# Mutations at the interface between a nanobody and a bacterial toxin

The target was a toxin from Pseudomonadota, possibly a single domain of the full protein, and the binder was a nanobody of 112 residues.

Target sequence: MLELLVRPRARRDLKEIWRYTVQQWGAAQADQYLYDLDREIQELLKFPELGTPYEHVRAGYRRLHVKRHLVFYRRDGQRLEIVRVLHDAMDVKSHL

Starting nanobody: EVQLVESGGGLVQAGGSLRLSCVASGITISDNYDAWYRQPPGNERDWVATIFLVMTWYADSVKGRFTVSRDNAKNTLYLQMNSLEPEDTATYYCWDDDNDIWGQGTLVTVSS

Predicted structure:
């Protein structure tokens, strides 16, 4: 049974996504976007191998593309850690 | 002064329901990363559920039976526990990760 851990930086990423989306499209759309992200994160708890390996930048990291964002995560024993949630147009190397 | 105070625990028969409350003082928890943990007698503290923004996550053992929620107006975190089983017997703690604060715990005993 995997325990979910969202790292502090990833929490900040998610808050920024929510606030930006509220500002652009309103609270209902922002909540829906986060529900969609959450649904895919729930799949990672069941199937931690869903994302693609990202070893060439960080050993053990995987990434999952959800809508306009990349969810970076790793498995540490019994935990699945969400490391970052970055916009898919960002320069990912400079933000990891 | 910053504190979290759990309440709502007690003795319940298997199949029953309880709602736990966790009232926060001295901080606002509306956007925080908040969680419920439980410690069965003689065992380690186990993660139960987390709420962050609109997202909620559950341990497999409680999924479908427990619901975490938050009432921002009352600055209170809730855990609705349905279809309780004897293995749910534990001291339940709320935790606010943003401030690294634990409550003192509330005991839930589920009899068969």
């Amino acid at each position: 049974m995997l325990e979910l851990l969202v790292r502090p930086r990833a929490r900040r990423d998610l808050k920024e996504i929510w606030r930006y989306t509220v500002q652009q499209w309103g609270a209902a759309q922002a909540d829906q976007y986060l529900y969609d992200l959450d649904r895919e994160i729930q799949e990672l708890l069941k199937f931690p191998e869903l994302g693609t390996p990202y070893e060439h930048v960080r050993a053990g990291y995987r990434r999952l593309h959800v809508k306009r964002h990349l969810v970076f995560y790793r498995r540490d024993g019994q935990r699945l850690e969400i490391v970052r949630v970055l916009h898919d147009a960002m320069d990912v190397k400079s933000h990891l | 002064e910053v504190q979290l105070v759990e309440s709502g625990g007690g003795l319940v028969q298997a199949g029953g329901s309880l709602r736990l409350s966790c009232v926060a003082s001295g901080i606002t928890i509306s956007d925080n990363y908040d969680a419920w943990y439980r410690q069965p007698p003689g065992n380690e503290r186990d993660w139960v559920a987390t709420i962050f923004l609109v997202m909620t996550w559950y341990a497999d053992s409680v999924k479908g039976r427990f619901t975490v929620s938050r009432d921002n107006a009352k600055n209170t975190l809730y855990l609705q526990m349905n279809s309780l089983e004897p293995e749910d017997t534990a001291t339940y703690y709320c935790w606010d990760d943003d401030n690294d604060i634990w409550g003192q715990g509330t005991l839930v005993t589920v009899s068969s």

Numbering runs sequentially along each chain and follows no antibody scheme. On the target, the site combined a helical surface (R11, L14, K15, W18, D31, L34, Y35, D38, Q42 and L45) with strand residues E3, L4 and V6 and the loop residue M1. Nothing was measured: all structures and outcomes described here are computational predictions.

In the starting design, CDR2 residues F52 to W57 lay across the helices and reached the strand, while Y33 of CDR1 touched target V6 and R11. In CDR3, D97 and D98 formed salt bridges with target R11 and K15, respectively. Framework residues W47 and D60 rested against target E3 and M1. Each mutant was made from the best design so far and compared with it.

## W57Y

The complex formed by the target and the binder bearing W57Y was likely looser than the starting complex. In CDR2, W57 had packed against target L4 and V6 and hydrogen-bonded to D38. Tyrosine kept the hydrogen bond and L4, and lay against D38 and Q42, but lost V6. The larger indole probably covered the nonpolar strand residues better, and W57 was retained.

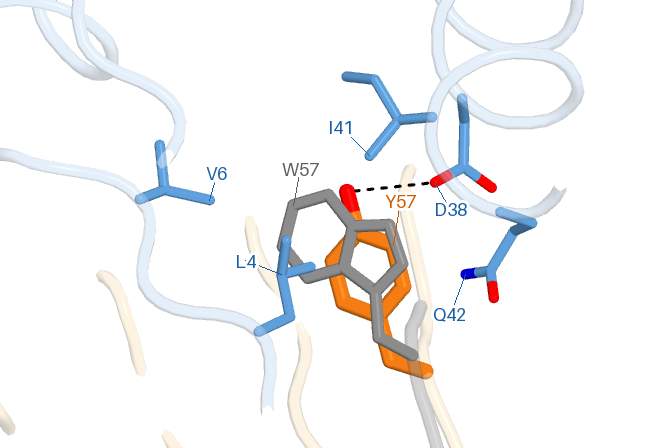
W57Y near target L4, V6, D38, I41 and Q42, with the old side chain in gray, the new one in orange and target residues in blue. In every panel, a dashed line is a polar contact in that particular model; the discussion ignores those that don't recur across predictions.

## L53N and D97E

Together, L53N and D97E produced tighter predicted binding. In CDR2, position 53 exchanged target L14 and K15 for W18 while keeping L34. In CDR3, the longer glutamate preserved the salt bridge to target R11 and also packed against it.

Neighbouring residues shifted too. Binder D31 gained a backbone hydrogen bond to target K15 and a contact with W18. Y33 left target V6 and bonded to the backbone of R11, and F52 lost R11 and L14. Neither mutation could be credited alone, and both were carried forward as the best design so far.

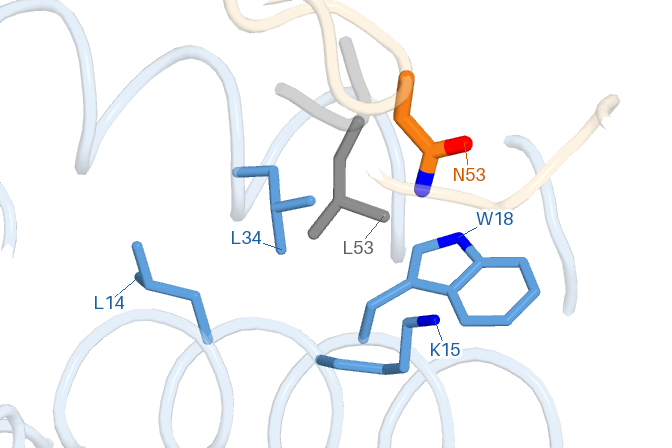
L53N with target L14, K15, W18 and L34.

## F52H and V54K

With F52H and V54K, the predicted hold of the binder on the target loosened greatly. F52 had rested on target K15, W18 and L34, and V54 on target D31, L34 and Y35, but the mutant could not be placed reliably. Two polar side chains may have suited this largely hydrophobic patch poorly, although their effects were not separable. Both were discarded.

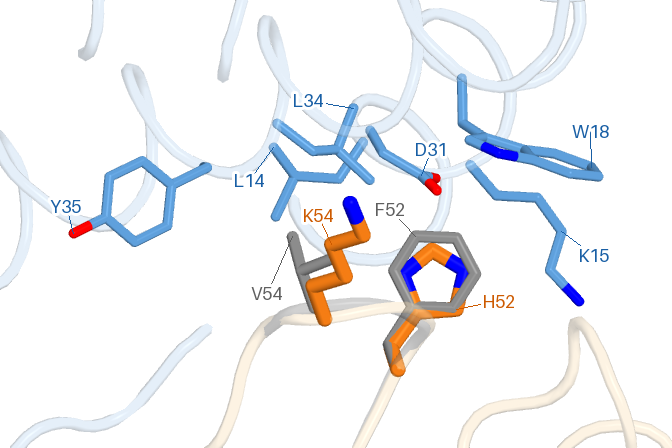
F52H and V54K laid onto the earlier design's pose, with target L14, K15, W18, D31, L34 and Y35.

## E97L

The complex bearing E97L was likely far looser than that of the best design so far. E97 had both packed against target R11 and paired with its charge, whereas the leucine mutant had no dependable binding geometry. Leucine offers nonpolar surface but cannot form a salt bridge, which suggested that the charge was essential here. E97 stayed.

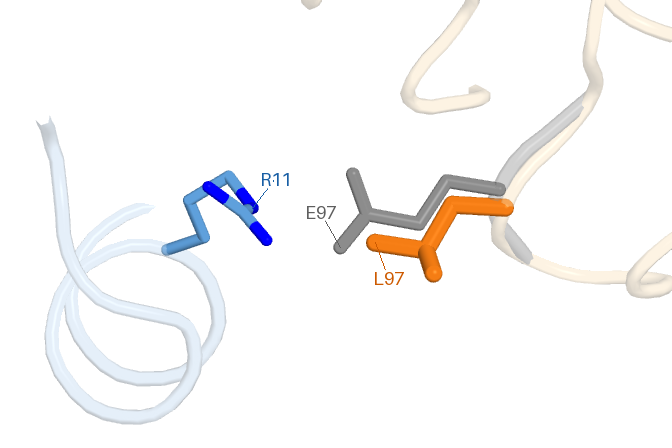
E97L laid onto the earlier design's pose, beside target R11.

## Y33W and F52I

What Y33W and F52I produced was much weaker predicted binding. Y33 had hydrogen-bonded to the backbone of target R11 and packed against R11 and K15, while F52 covered K15, W18 and L34. The mutant's position on the target was uncertain. Losing the tyrosine hydroxyl, replacing a flat ring with a branched chain, or both could have been responsible. Neither mutation was kept.

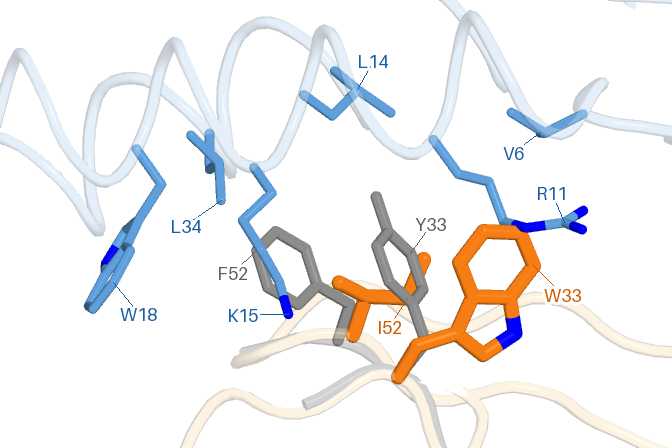
Y33W and F52I laid onto the earlier design's pose, with target V6, R11, L14, K15, W18 and L34.

## N53R

With N53R, the modelled hold on the target tightened. Arginine kept the asparagine's contacts with target W18 and L34 and added a salt bridge to target D31, although binder Y33 lost its packing against K15. A long, flexible side chain can lie along hydrophobic residues and still deliver its charge to an acid beyond them, which plausibly explained the gain. This mutant became the best design so far.

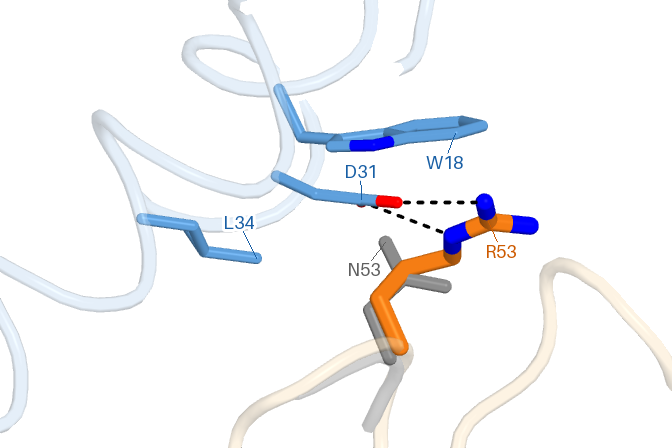
N53R with target W18, D31 and L34.

## S30K

The complex bearing S30K was likely about as tight as that of the best design so far. Neither serine nor lysine at this CDR1 position touched the target consistently, so the added charge had no evident partner. S30 was left in place.

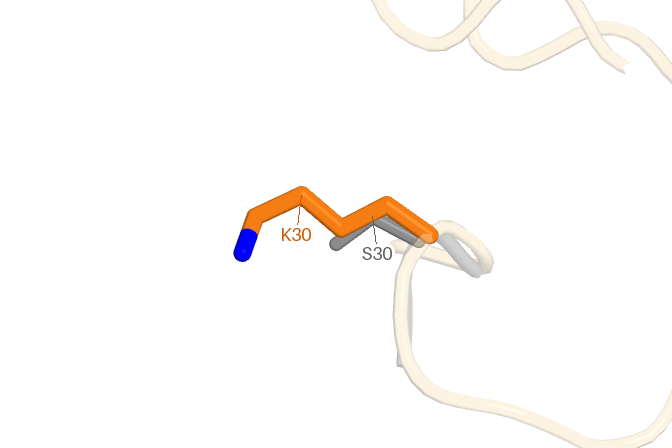
S30K, with no target residue near enough to be drawn.

## D31M and D98W

The pair D31M and D98W produced weaker predicted binding. Methionine at binder position 31 preserved the backbone hydrogen bond to target K15 and the packing against W18. Tryptophan at position 98 only grazed K15, where aspartate had formed a salt bridge. The lost charge pair was the more plausible cause, though this mutant alone could not establish that. It was set aside.

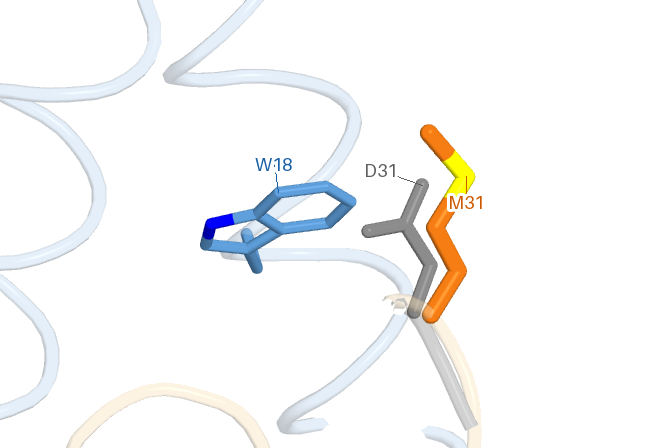
D31M beside target W18.

## F52L

With F52L, the predicted hold on the target loosened. Phenylalanine had spanned target K15, W18 and L34, but leucine reached only K15, and binder W57 also lost a contact with target R11. Hydrophobicity alone was apparently insufficient, and the breadth of the phenyl ring seemed to matter. F52 was retained.

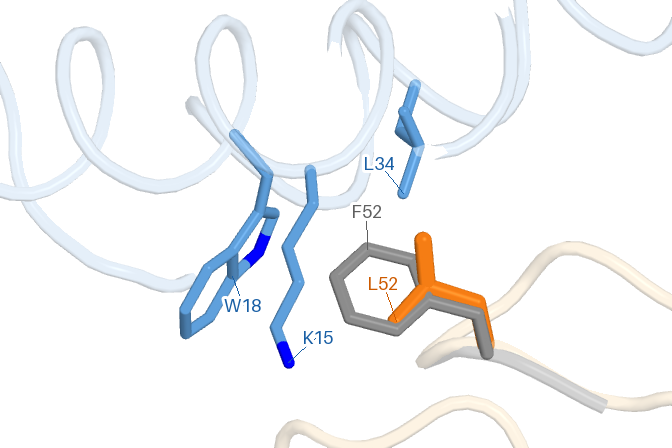
F52L with target K15, W18 and L34.

## D34M

The complex bearing D34M was likely no different in strength from that of the best design so far. Binder position 34, in CDR1, made no lasting contact with the target as either aspartate or methionine, consistent with the lack of effect. The mutation was not adopted.

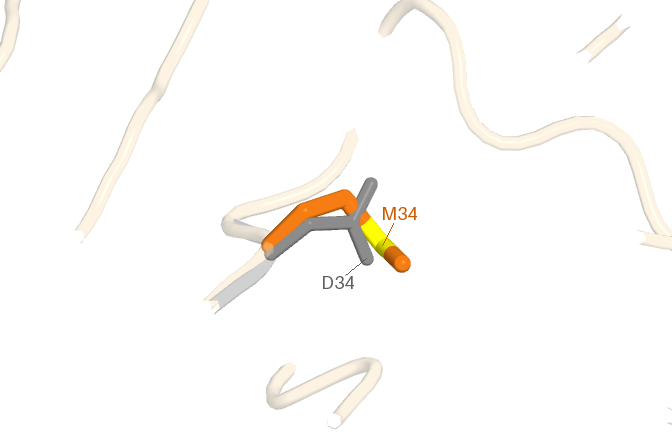
D34M, with no target residue close enough to be shown.

## D31M

On its own, D31M left predicted binding essentially unaltered. The backbone hydrogen bond to target K15 and the contact with W18 persisted, and binder Y33 regained its packing against K15. A backbone bond needs no particular side chain, which may explain the tolerance. The result also pointed to D98W as the harmful mutation in the earlier pair. Binder D31 was kept.

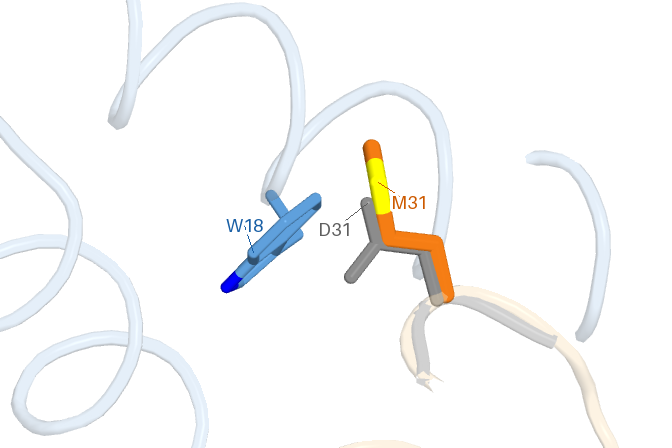
The single mutation D31M beside target W18.

## T56R

With T56R, the modelled hold on the target was about the same. Threonine at this CDR2 position only brushed target D38 and Q42, and so did arginine. Despite the nearby acid, no salt bridge formed, so proximity to an opposite charge was not enough. T56 remained.

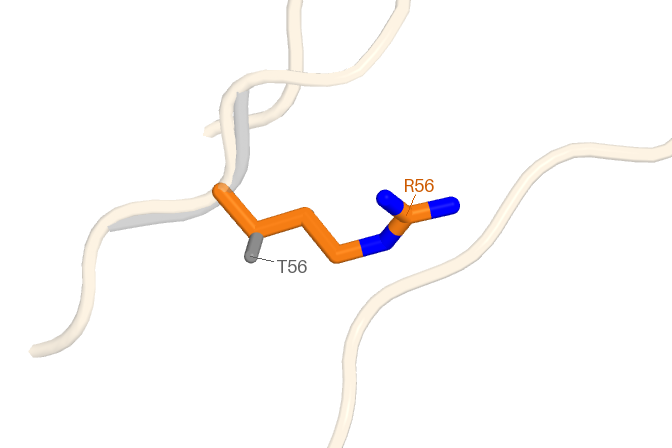
T56R, with no target residue within drawing range.

## D31E

The complex bearing D31E was likely as tight as that of the best design so far. Like methionine, glutamate maintained the backbone bond to target K15 and the packing against W18, and binder Y33 again touched K15. Neither extra length nor charge seemed to matter much at this binder position, and the aspartate was retained.

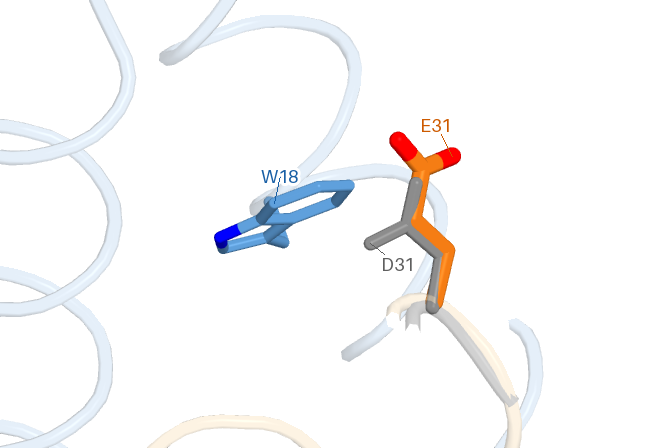
D31E beside target W18.

## F52M and R53V

What F52M and R53V produced was weaker predicted binding. Methionine kept target K15 and L34 but exchanged W18 for L14. Valine still packed against W18 and L34 but could not form the salt bridge to target D31. Elsewhere, binder D31 lost its backbone bond to K15, and W57 lost target R11. Either mutation could have contributed, and both were dropped.

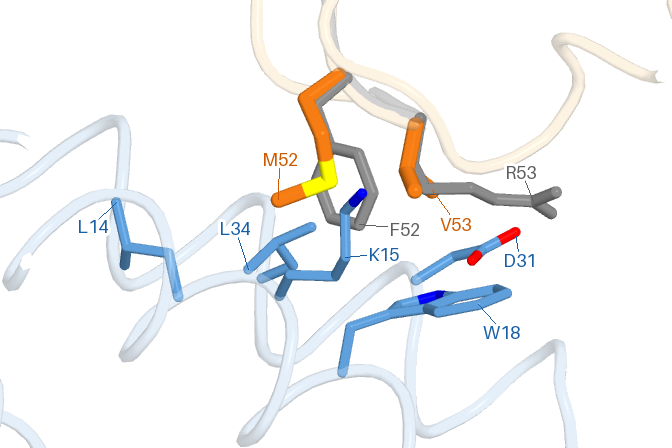
F52M and R53V with target L14, K15, W18, D31 and L34.

## R53Y

With R53Y, the predicted hold on the target loosened sharply. Arginine had lain along target W18 and L34 and paired with target D31, whereas no trustworthy arrangement emerged for the tyrosine mutant. The missing salt bridge was probably only part of the cause, since leucine, asparagine and valine had all allowed a defined complex without it. A bulky, rigid ring may have fitted poorly here. R53 stayed.

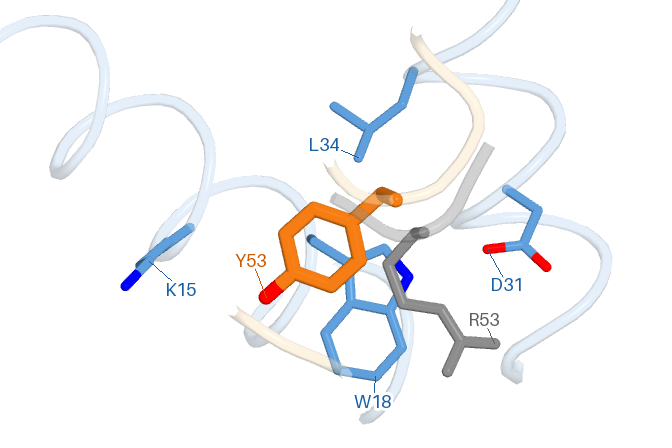
R53Y with target K15, W18, D31 and L34.

## V54R

The complex bearing V54R was likely comparable in strength to that of the best design so far. Arginine kept the valine's contacts with target D31 and Y35 and added a hydrogen bond to Q32, but both it and R53 lost target L34. The polar gain may have offset the lost packing. This tolerance of a positive charge also cast suspicion on F52H in the earlier pair with V54K, without proving it responsible. V54 was kept.

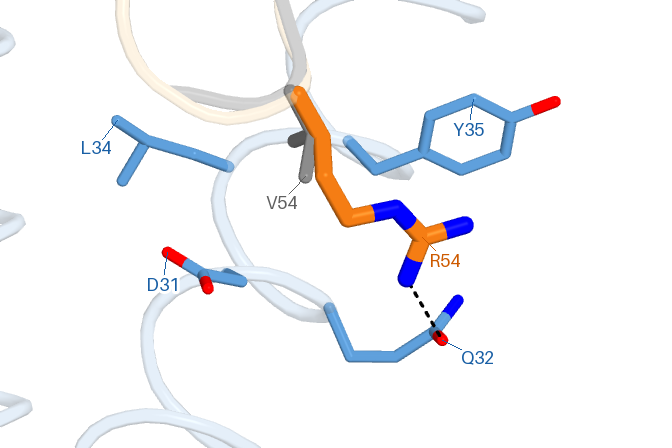
V54R with target D31, Q32, L34 and Y35.

## Y33I and E97K

Together, Y33I and E97K produced far weaker predicted binding. Both original residues had engaged target R11, Y33 through packing and a hydrogen bond to its backbone, and E97 through packing and a salt bridge. The mutant had no credible placement. Isoleucine lacks a hydroxyl, and lysine would be expected to repel R11, but their contributions could not be separated. Neither was adopted.

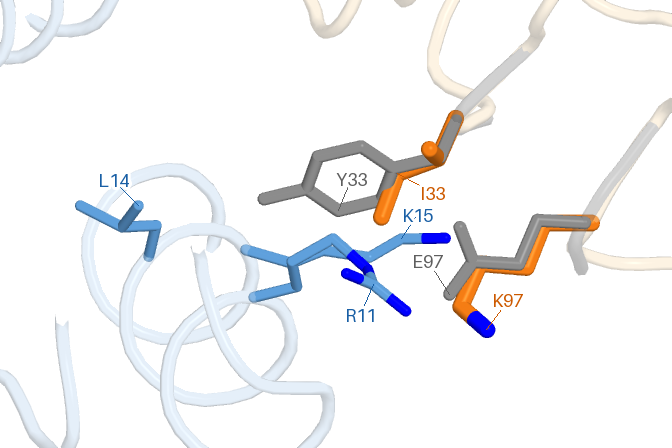
Y33I and E97K laid onto the earlier design's pose, with target R11, L14 and K15.

## The best design and what the target favors

The best design overall was the mutant obtained with N53R. It differed from the starting nanobody by L53R and D97E, was predicted to bind far better, and had a confidently modelled interface.

Final sequence: EVQLVESGGGLVQAGGSLRLSCVASGITISDNYDAWYRQPPGNERDWVATIFRVMTWYADSVKGRFTVSRDNAKNTLYLQMNSLEPEDTATYYCWDEDNDIWGQGTLVTVSS

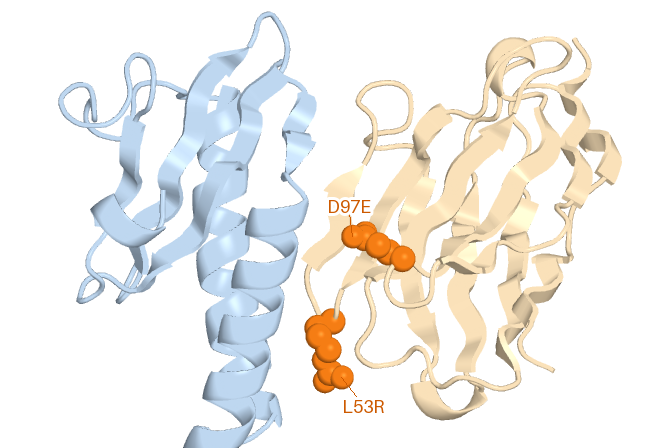
The whole final complex, with the target in pale blue, the binder in pale orange and the side chains that differ from the start as orange spheres.

The predictions favored a hydrophobic core in CDR2, flanked by matched charges. On the binder, the core called for phenylalanine at 52, against target K15, W18 and L34, and tryptophan at 57, across L4, V6, R11 and L14 with a hydrogen bond to D38. V54 and M55 added packing around target L34, although M55 was never varied. The favored charges were glutamate at 97 for target R11, aspartate at 98 for K15, and arginine at 53 for target D31. Y33 also engaged R11, but was only replaced alongside other mutations.

Binder positions 30, 31, 34, 54 and 56 each accepted substitution without predicted benefit. The changes that the predictions disfavored were removing the acid at 97 or 98, putting smaller side chains at 52 or 57, and placing a bulky aromatic ring at 53.